Mutating a nanobody against a phage ribonuclease H

The surface this nanobody covers is a mix of helix, strand and loop, with a cluster of aromatic side chains and a number of acidic ones. It belongs to a ribonuclease H from an unclassified Caudoviricetes phage, and the sequence used may be just one domain of that protein. Nobody has measured binding here: all the structures and outcomes are computed predictions.

Target: MRLIDFKKMLKENTRNIEIYCDGAIKGVRSKGTKYGGIGIIPVQEDLFDYISIPYIGKDLTNNKLEMLAVLFTILFSLEVSQEYKGKTNINIKSDSEYTVNGYNKNLDKWINQGWKNYSGADVKNKELWQLIERVKYYLNRNRNKYYVNLQWTKGHDNEKYNELADEYAVKAKMEAYEDNDSAFSIEYAIDKANKFITKLEKKEVL

Starting nanobody: QVQLVESGGGLVQAGGSLRLSCAASGSFIDYRKMGWYRQAPGKQRELVAAISAIGSTKYADSVKGRFTLSRDNAKNTVYLQMNSLKPEDTAVYYCNVKRGREYWGQGTQVTVSS

Co-folded model of the target and the binder:
Amino acid sequence: MRLIDFKKMLKENTRNIEIYCDGAIKGVRSKGTKYGGIGIIPVQEDLFDYISIPYIGKDLTNNKLEMLAVLFTILFSLEVSQEYKGKTNINIKSDSEYTVNGYNKNLDKWINQGWKNYSGADVKNKELWQLIERVKYYLNRNRNKYYVNLQWTKGHDNEKYNELADEYAVKAKMEAYEDNDSAFSIEYAIDKANKFITKLEKKEVL
Amino acid sequence: QVQLVESGGGLVQAGGSLRLSCAASGSFIDYRKMGWYRQAPGKQRELVAAISAIGSTKYADSVKGRFTLSRDNAKNTVYLQMNSLKPEDTAVYYCNVKRGREYWGQGTQVTVSS
Repeated sequence: MRLIDFKKMLKENTRNIEIYCDGAIKGVRSKGTKYGGIGIIPVQEDLFDYISIPYIGKDLTNNKLEMLAVLFTILFSLEVSQEYKGKTNINIKSDSEYTVNGYNKNLDKWINQGWKNYSGADVKNKELWQLIERVKYYLNRNRNKYYVNLQWTKGHDNEKYNELADEYAVKAKMEAYEDNDSAFSIEYAIDKANKFITKLEKKEVL
Repeated sequence: QVQLVESGGGLVQAGGSLRLSCAASGSFIDYRKMGWYRQAPGKQRELVAAISAIGSTKYADSVKGRFTLSRDNAKNTVYLQMNSLKPEDTAVYYCNVKRGREYWGQGTQVTVSS
């Protein structure tokens, strides 16, 4: 197949998928261990099943869990789209202004400023943002196959799916609390995401 | 979508051994605890053994010391080594993973004769 015919096929076979994600945390006021979860809910039920992932650690925050929710939503969406013979638009809904603004607006600014905030200290959650940067770079190189549209929502056009994302995040949080061995550290999650992105990069064509 | 395929069941004499395998397909299964349950006719399904993502195991009291559960995350597979089998171990054995929703295999029959 010629390159021009391949690109035409991708354009002509564009699909849209929609996913809601959320994070939940327990123990925020404690100096001890915190328990968290993420929920990932595809609107197209045949795309992939509802997902919950439990997290545990003293370093958990709500913002980190919301970032992990978006990150893994992108990674799952890429995985199920690998064999699709067209372009996939990945529409992600998050209620985290921090994550949505970071992804859409602030990332390029932080890169250009050497990952320093106004005070000269490292940007908060720098390591997770650098992982998200790696994913965005992969998406940009493959924009004829994939497009991620991350939207903030208060929002209530699909209240069912917002509620499911929260429910599955809470369910994972409680699993982490009740069975600590079922849960992952942020460090383990980062390692898994990096390995997954490396696998995507090895399959890259063009 | 998660698929679980059990194998290794069969007929064995009391005191014998079997090794069950459960191959899982699907993304990020190595994040999740996997388990073996069993159900004898007319009985409720019961937990036999579970293994966490990091390899921590838990066993039902009735199988402790006789059964050993392990996992190979590279293959997304768990293994249940069943030694010193008793007629009471006769059941359909099911593999399980919970990745939000709960997934079950079709089951593999284990029959232990006297």

Numbering runs sequentially along each chain, without an antibody scheme. At the start, the binder makes contact through CDR1. Its F28 lies against the target's F72, F76 and F196, its Y31 meets the target's I53, F72, F184 and K192, and its D30 forms a salt bridge with that same lysine. Every mutation is in the binder, and each trial is built on and compared with the current lead, meaning the best design so far.

Trial 1 is F28Y/R101V, and this variant is predicted to bind worse than the starting design. Binder F28 had been sitting among target phenylalanines, while R101 in CDR3 had no steady contact. The variant has no reliable pose, so there are no new contacts to read. With a hydroxyl added in one loop and a charge removed in another, this trial alone can't assign blame.

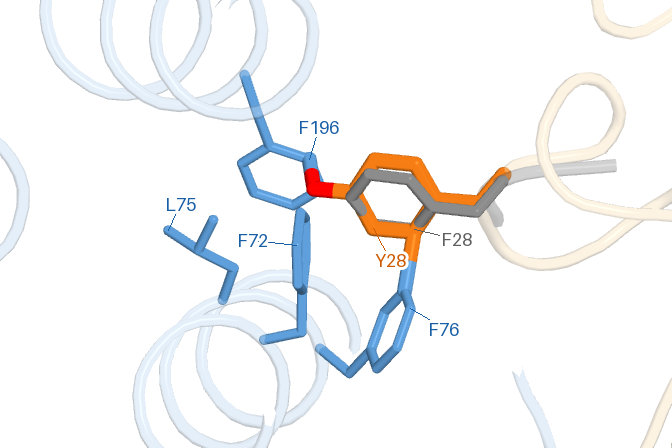
F28Y beside the target's F72, L75, F76 and F196, with the old side chain in gray, the new one in orange and target residues in blue. Dashes in these pictures mark polar contacts in a single prediction; the discussion ignores those that don't recur across predictions.

Trial 2 makes F28Y alone, and the variant is expected to associate less readily than the current lead. Again the binder finds no dependable placement. The tyrosine is therefore enough to do harm, though the effect of R101V remains unknown. A likely reason is that the target's F72, F76 and F196 give a hydroxyl nothing to hydrogen bond with in exchange for the water it loses.

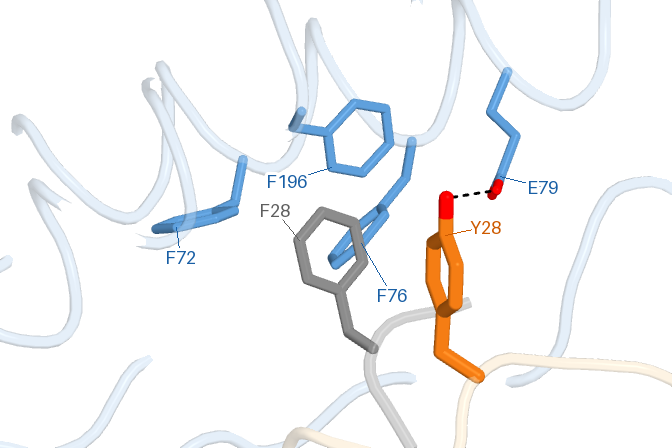
F28Y with the target's F72, F76, E79 and F196.

Trial 3 tries R99M in CDR3, and predicted binding rises. The arginine had no consistent partner, whereas the methionine brushes the target's Y50, I51, S52 and Y168. A flexible, uncharged side chain may sit more comfortably by these largely nonpolar neighbours, although such light contact is a thin explanation. R99M is carried forward.

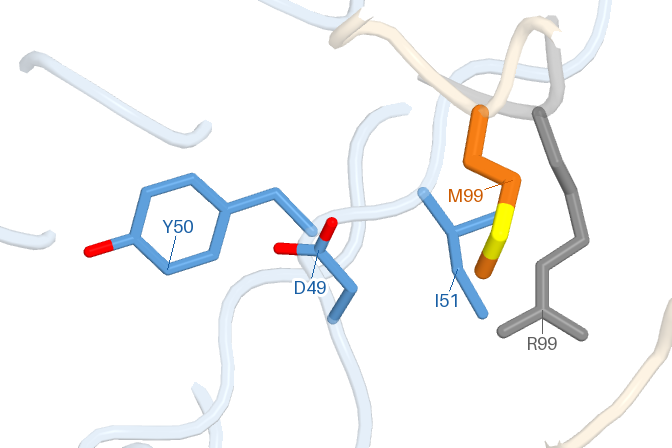
R99M near the target's D49, Y50 and I51.

Trial 4 is D30E, and modelled affinity stands above that of the current lead. Glutamate keeps the negative charge and adds a methylene, yet the salt bridge to the target's K192 fades to a glancing contact. The contacts don't explain the gain, but they do suggest that this salt bridge is dispensable. The lead now carries D30E/R99M.

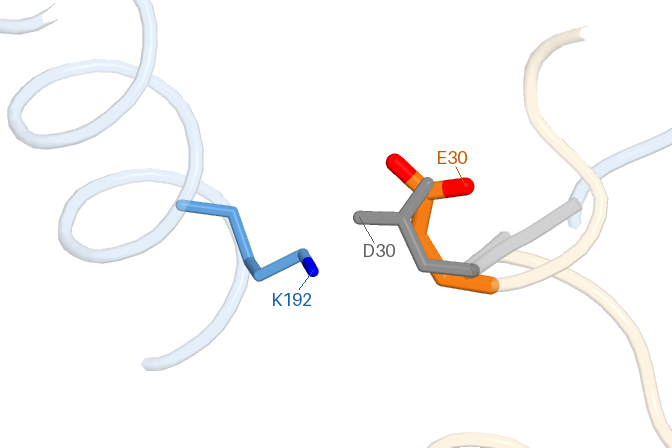
D30E and the target's K192.

Trial 5 is F28T/K58S, a form of the binder predicted to grip the target far less tightly. In the lead, binder F28 rests on the target's F76 and F196, and K58 in CDR2 has no steady contact. The variant can't be placed with confidence. Threonine is much too small to cover the surface a phenyl ring does, which makes it the natural suspect, but neither mutation is tested alone.

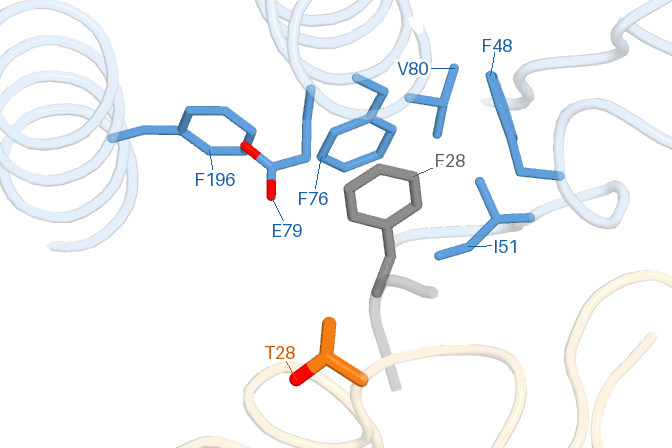
F28T, with the variant laid onto the earlier design's pose, among the target's F48, I51, F76, E79, V80 and F196.

Trial 6 is Y31Q, which lowers predicted binding sharply. The binder's tyrosine had been nestled against the target's I53, F72, F76 and F184, and with glutamine there is no trustworthy pose. A flexible polar amide is presumably a poor substitute for a broad, flat ring in such greasy surroundings.

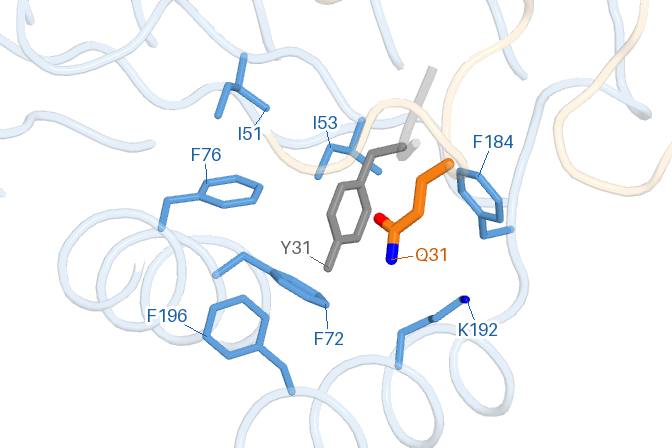
Y31Q with the target's I51, I53, F72, F76, F184, K192 and F196.

Trial 7 is Y31K, and the computed interface binds worse than the lead's. This time the binder shifts to a different pose. Its K31 lies along the target's S182 and F184, having left I53, F72 and F76. Binder F28 gives up the target's F196 and picks up I53 and F184, while binder S27 moves against the target's F76. It looks as though the loop slides to keep the charge out of the hydrophobic patch, with F28 partly filling in for the missing ring.

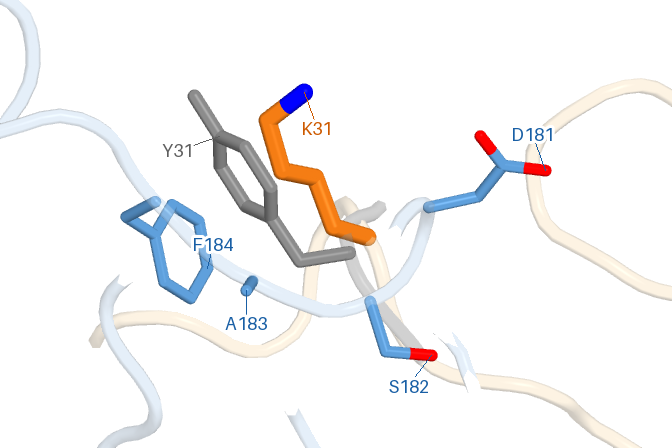
Y31K, with the old binder laid onto the new pose, beside the target's D181, S182, A183 and F184.

Trial 8 combines S27L/R101P, and the variant is predicted to associate much less readily than the current lead. Neither binder residue had a steady contact, and the variant yields no reliable pose, so contacts can't account for the loss. Leucine might crowd the neighbouring F28, or proline might distort CDR3, but the two can't be separated. A position without contacts is not necessarily free to change.

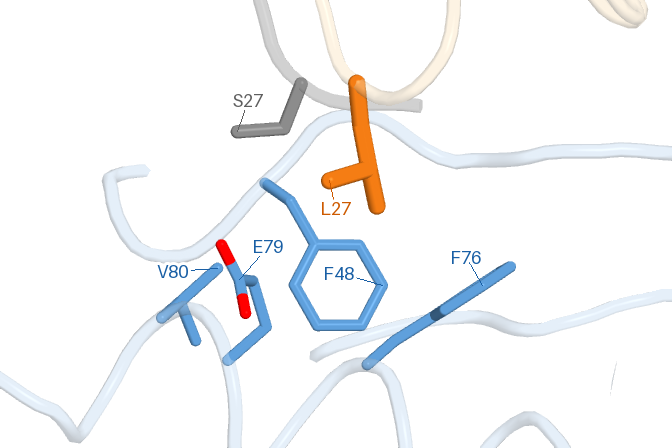
S27L, with the variant laid onto the earlier design's pose, near the target's F48, F76, E79 and V80.

Trial 9 tries F28Y again, now on the D30E/R99M background, and modelled binding drops steeply. The phenylalanine's packing against the target's F76 and F196 gives way to an uncertain pose. Seeing a loss on both backgrounds strengthens the inference that this site has little tolerance for a hydroxyl on the ring.

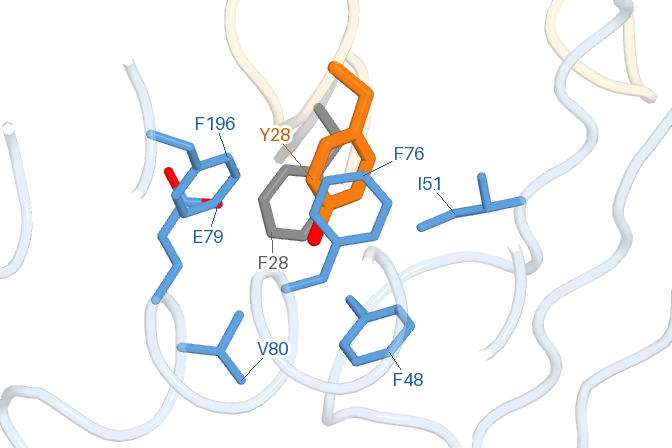
F28Y among the target's F48, I51, F76, E79, V80 and F196.

Trial 10 pairs F28Y/Y31K, and expected affinity falls far below that of the current lead. Both of the binder residues that lay on the target's phenylalanine cluster are altered, and no convincing pose emerges. Each mutation is unfavorable alone, and neither rescues the other. If F28 was supporting the shifted pose of trial 7, making it more polar could remove that fallback.

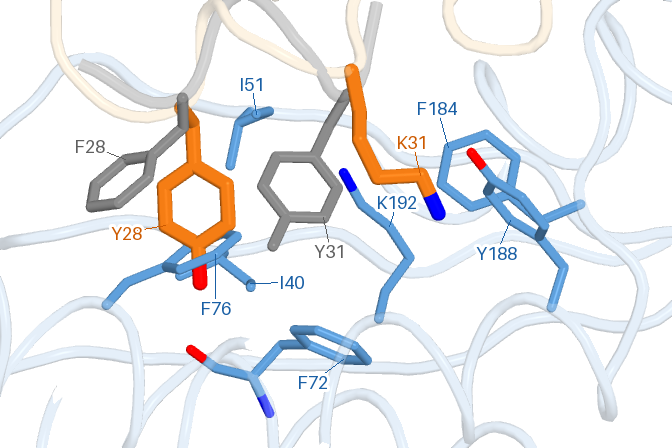
F28Y/Y31K, with the variant laid onto the earlier design's pose, shown with the target's I40, I51, F72, F76, F184, Y188 and K192.

Trial 11 is F28Q, and this form is predicted to hold the target much less tightly. Glutamine replaces the ring that lay on the target's F76 and F196, and the pose again becomes unreliable. Tyrosine keeps the ring and glutamine doesn't, but both bring a polar group, so the simplest reading is that this spot favors a purely nonpolar side chain.

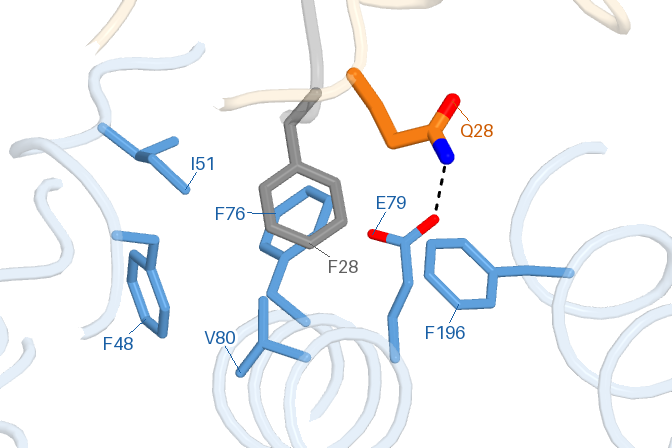
F28Q with the target's F48, I51, F76, E79, V80 and F196.

Trial 12 is M99F, which greatly lowers computed binding. In the current lead, the binder's methionine has no steady contact. The phenylalanine packs against the target's I51, and binder F28 now reaches that residue too, so the contacts don't explain the loss. One possibility is that a rigid ring fits awkwardly beside the target strand where methionine can bend. Hydrophobicity alone seems not to be what position 99 needs.

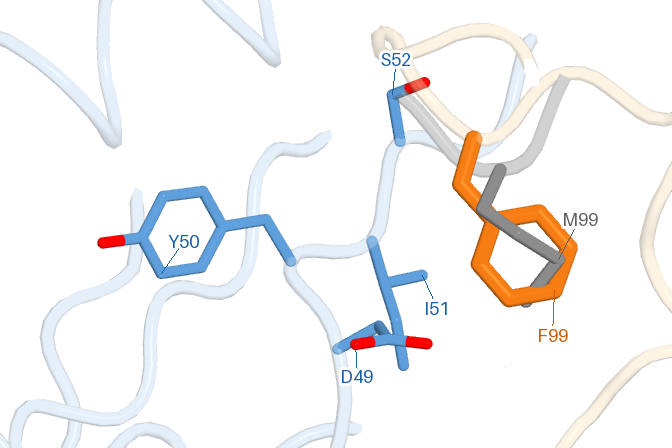
M99F beside the target's D49, Y50, I51 and S52.

Trial 13 is Y31F/I54P, and the variant is predicted to bind better than the current lead. Binder F31 keeps the tyrosine's contacts with the target's I53, F72, F76 and F184, and extends to K192 and F196. In CDR2, where I54 had no steady contact, P54 lies against the target's F184 and Y188. The binder's A53 gains a backbone hydrogen bond to the target's Y188, its S52 meets the target's S182, and its F28 reaches the target's I51.

Losing the hydroxyl may let the ring at 31 settle deeper, and a compact residue at 54 may let CDR2 come closer. Neither mutation is tested alone, so the credit belongs to the pair, and both are carried forward.

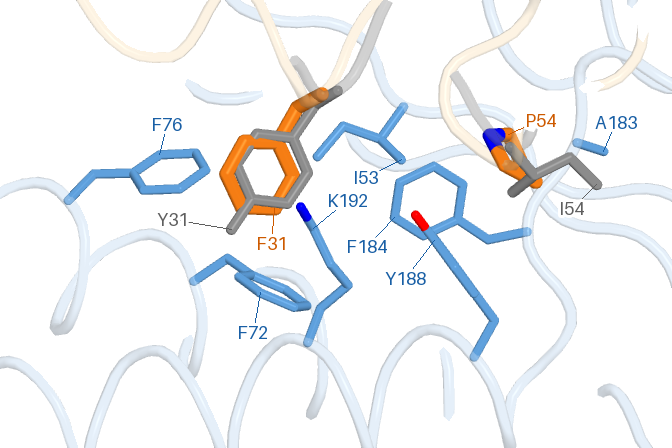
Y31F/I54P with the target's I53, F72, F76, A183, F184, Y188 and K192.

Trial 14 is K33R in CDR1, and the variant is expected to associate about as readily as the current lead. Lysine and arginine both form a salt bridge with the target's D179, so the positive charge probably matters more than the group carrying it. The lead keeps K33.

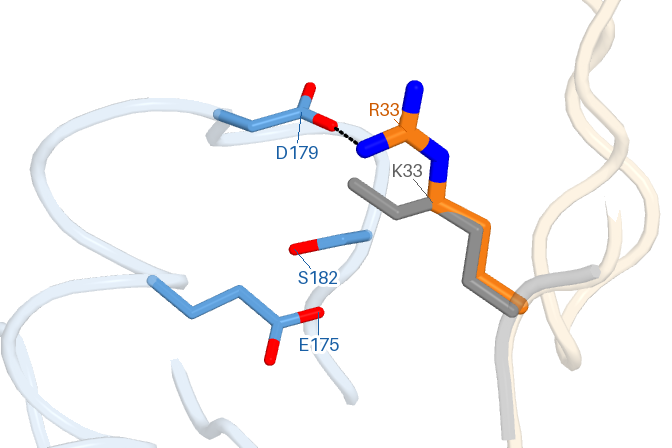
K33R near the target's E175, D179 and S182.

Trial 15 tries P54T, and predicted binding holds roughly steady. Threonine lies on the target's F184 and Y188 as proline did. Elsewhere, binder R32 takes over from F28 in touching the target's I51, and binder S52 loses contact with the target's S182. Proline's rigidity doesn't appear essential if another small residue can stand in. The lead keeps P54.

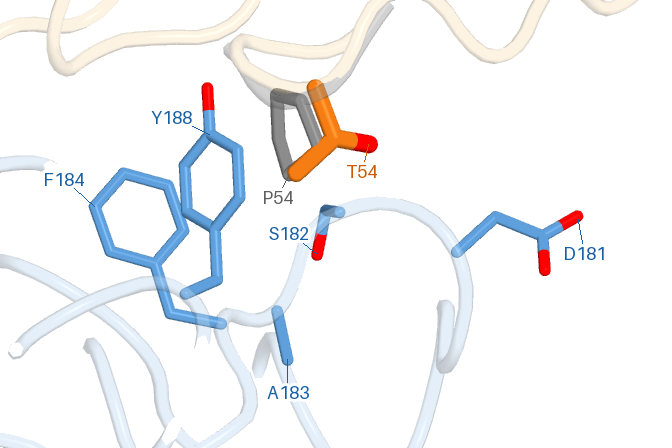
P54T with the target's D181, S182, A183, F184 and Y188.

Trial 16 is P54L, and modelled affinity stands far below that of the current lead. Leucine still touches the target's F184 and Y188, but the hydrogen bonds from binder S52 to the backbone of target D181, and from the backbone of binder A53 to target Y188, disappear. The larger side chain probably props CDR2 away from the surface. That would fit both the tolerance for threonine and the lack of steady contact with the original isoleucine. The mutation is dropped.

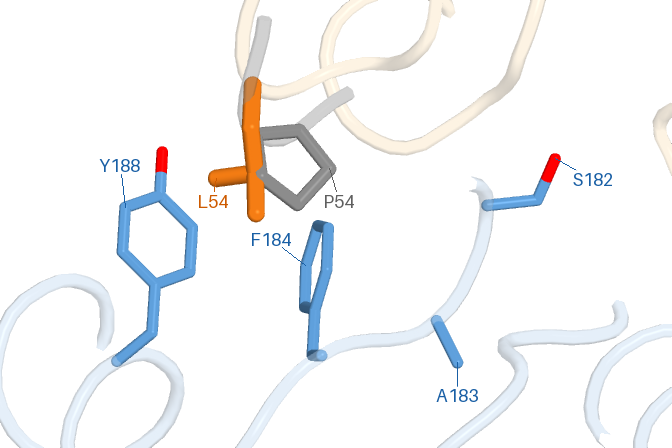
P54L beside the target's S182, A183, F184 and Y188.

The best design overall is the one from trial 13, carrying D30E/Y31F/I54P/R99M. It is predicted to bind far better than the start, and its interface is modelled with confidence.

Final nanobody: QVQLVESGGGLVQAGGSLRLSCAASGSFIEFRKMGWYRQAPGKQRELVAAISAPGSTKYADSVKGRFTLSRDNAKNTVYLQMNSLKPEDTAVYYCNVKMGREYWGQGTQVTVSS

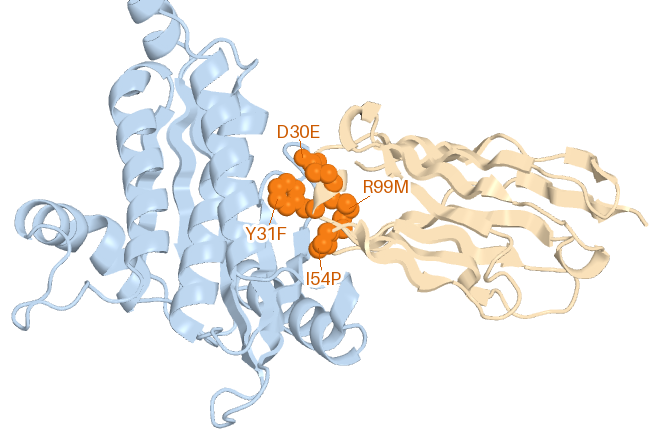
The whole final complex, with the target in pale blue, the binder in pale orange and the side chains that differ from the start as orange spheres.

Above all, the predictions favor nonpolar aromatic rings at binder positions 28 and 31. In the final model, F28 lies among the target's F48, I51, F76, E79, V80 and F196, and F31 among its I53, F72, F76, F184, K192 and F196. Next to them, CDR2 does best with a compact residue at 54, proline or threonine, resting on the target's F184 and Y188 and leaving room for the loop's hydrogen bonds. At 99, flexible methionine is favored over arginine or phenylalanine, and the backbones of binder M99 and G100 hydrogen bond to those of target S52 and Y50. At 30, glutamate is preferred to aspartate for reasons the contacts leave open.

Around that core, the model pairs positive binder residues with the target's acids: R32 with E175, K33 and K58 with D179, and R101 with E45 and D49. Only position 33 is tested alone, and lysine and arginine serve about equally there. The changes the predictions advise against are polar groups at 28, even a tyrosine hydroxyl, glutamine or lysine at 31, leucine-sized bulk at 54, and phenylalanine at 99.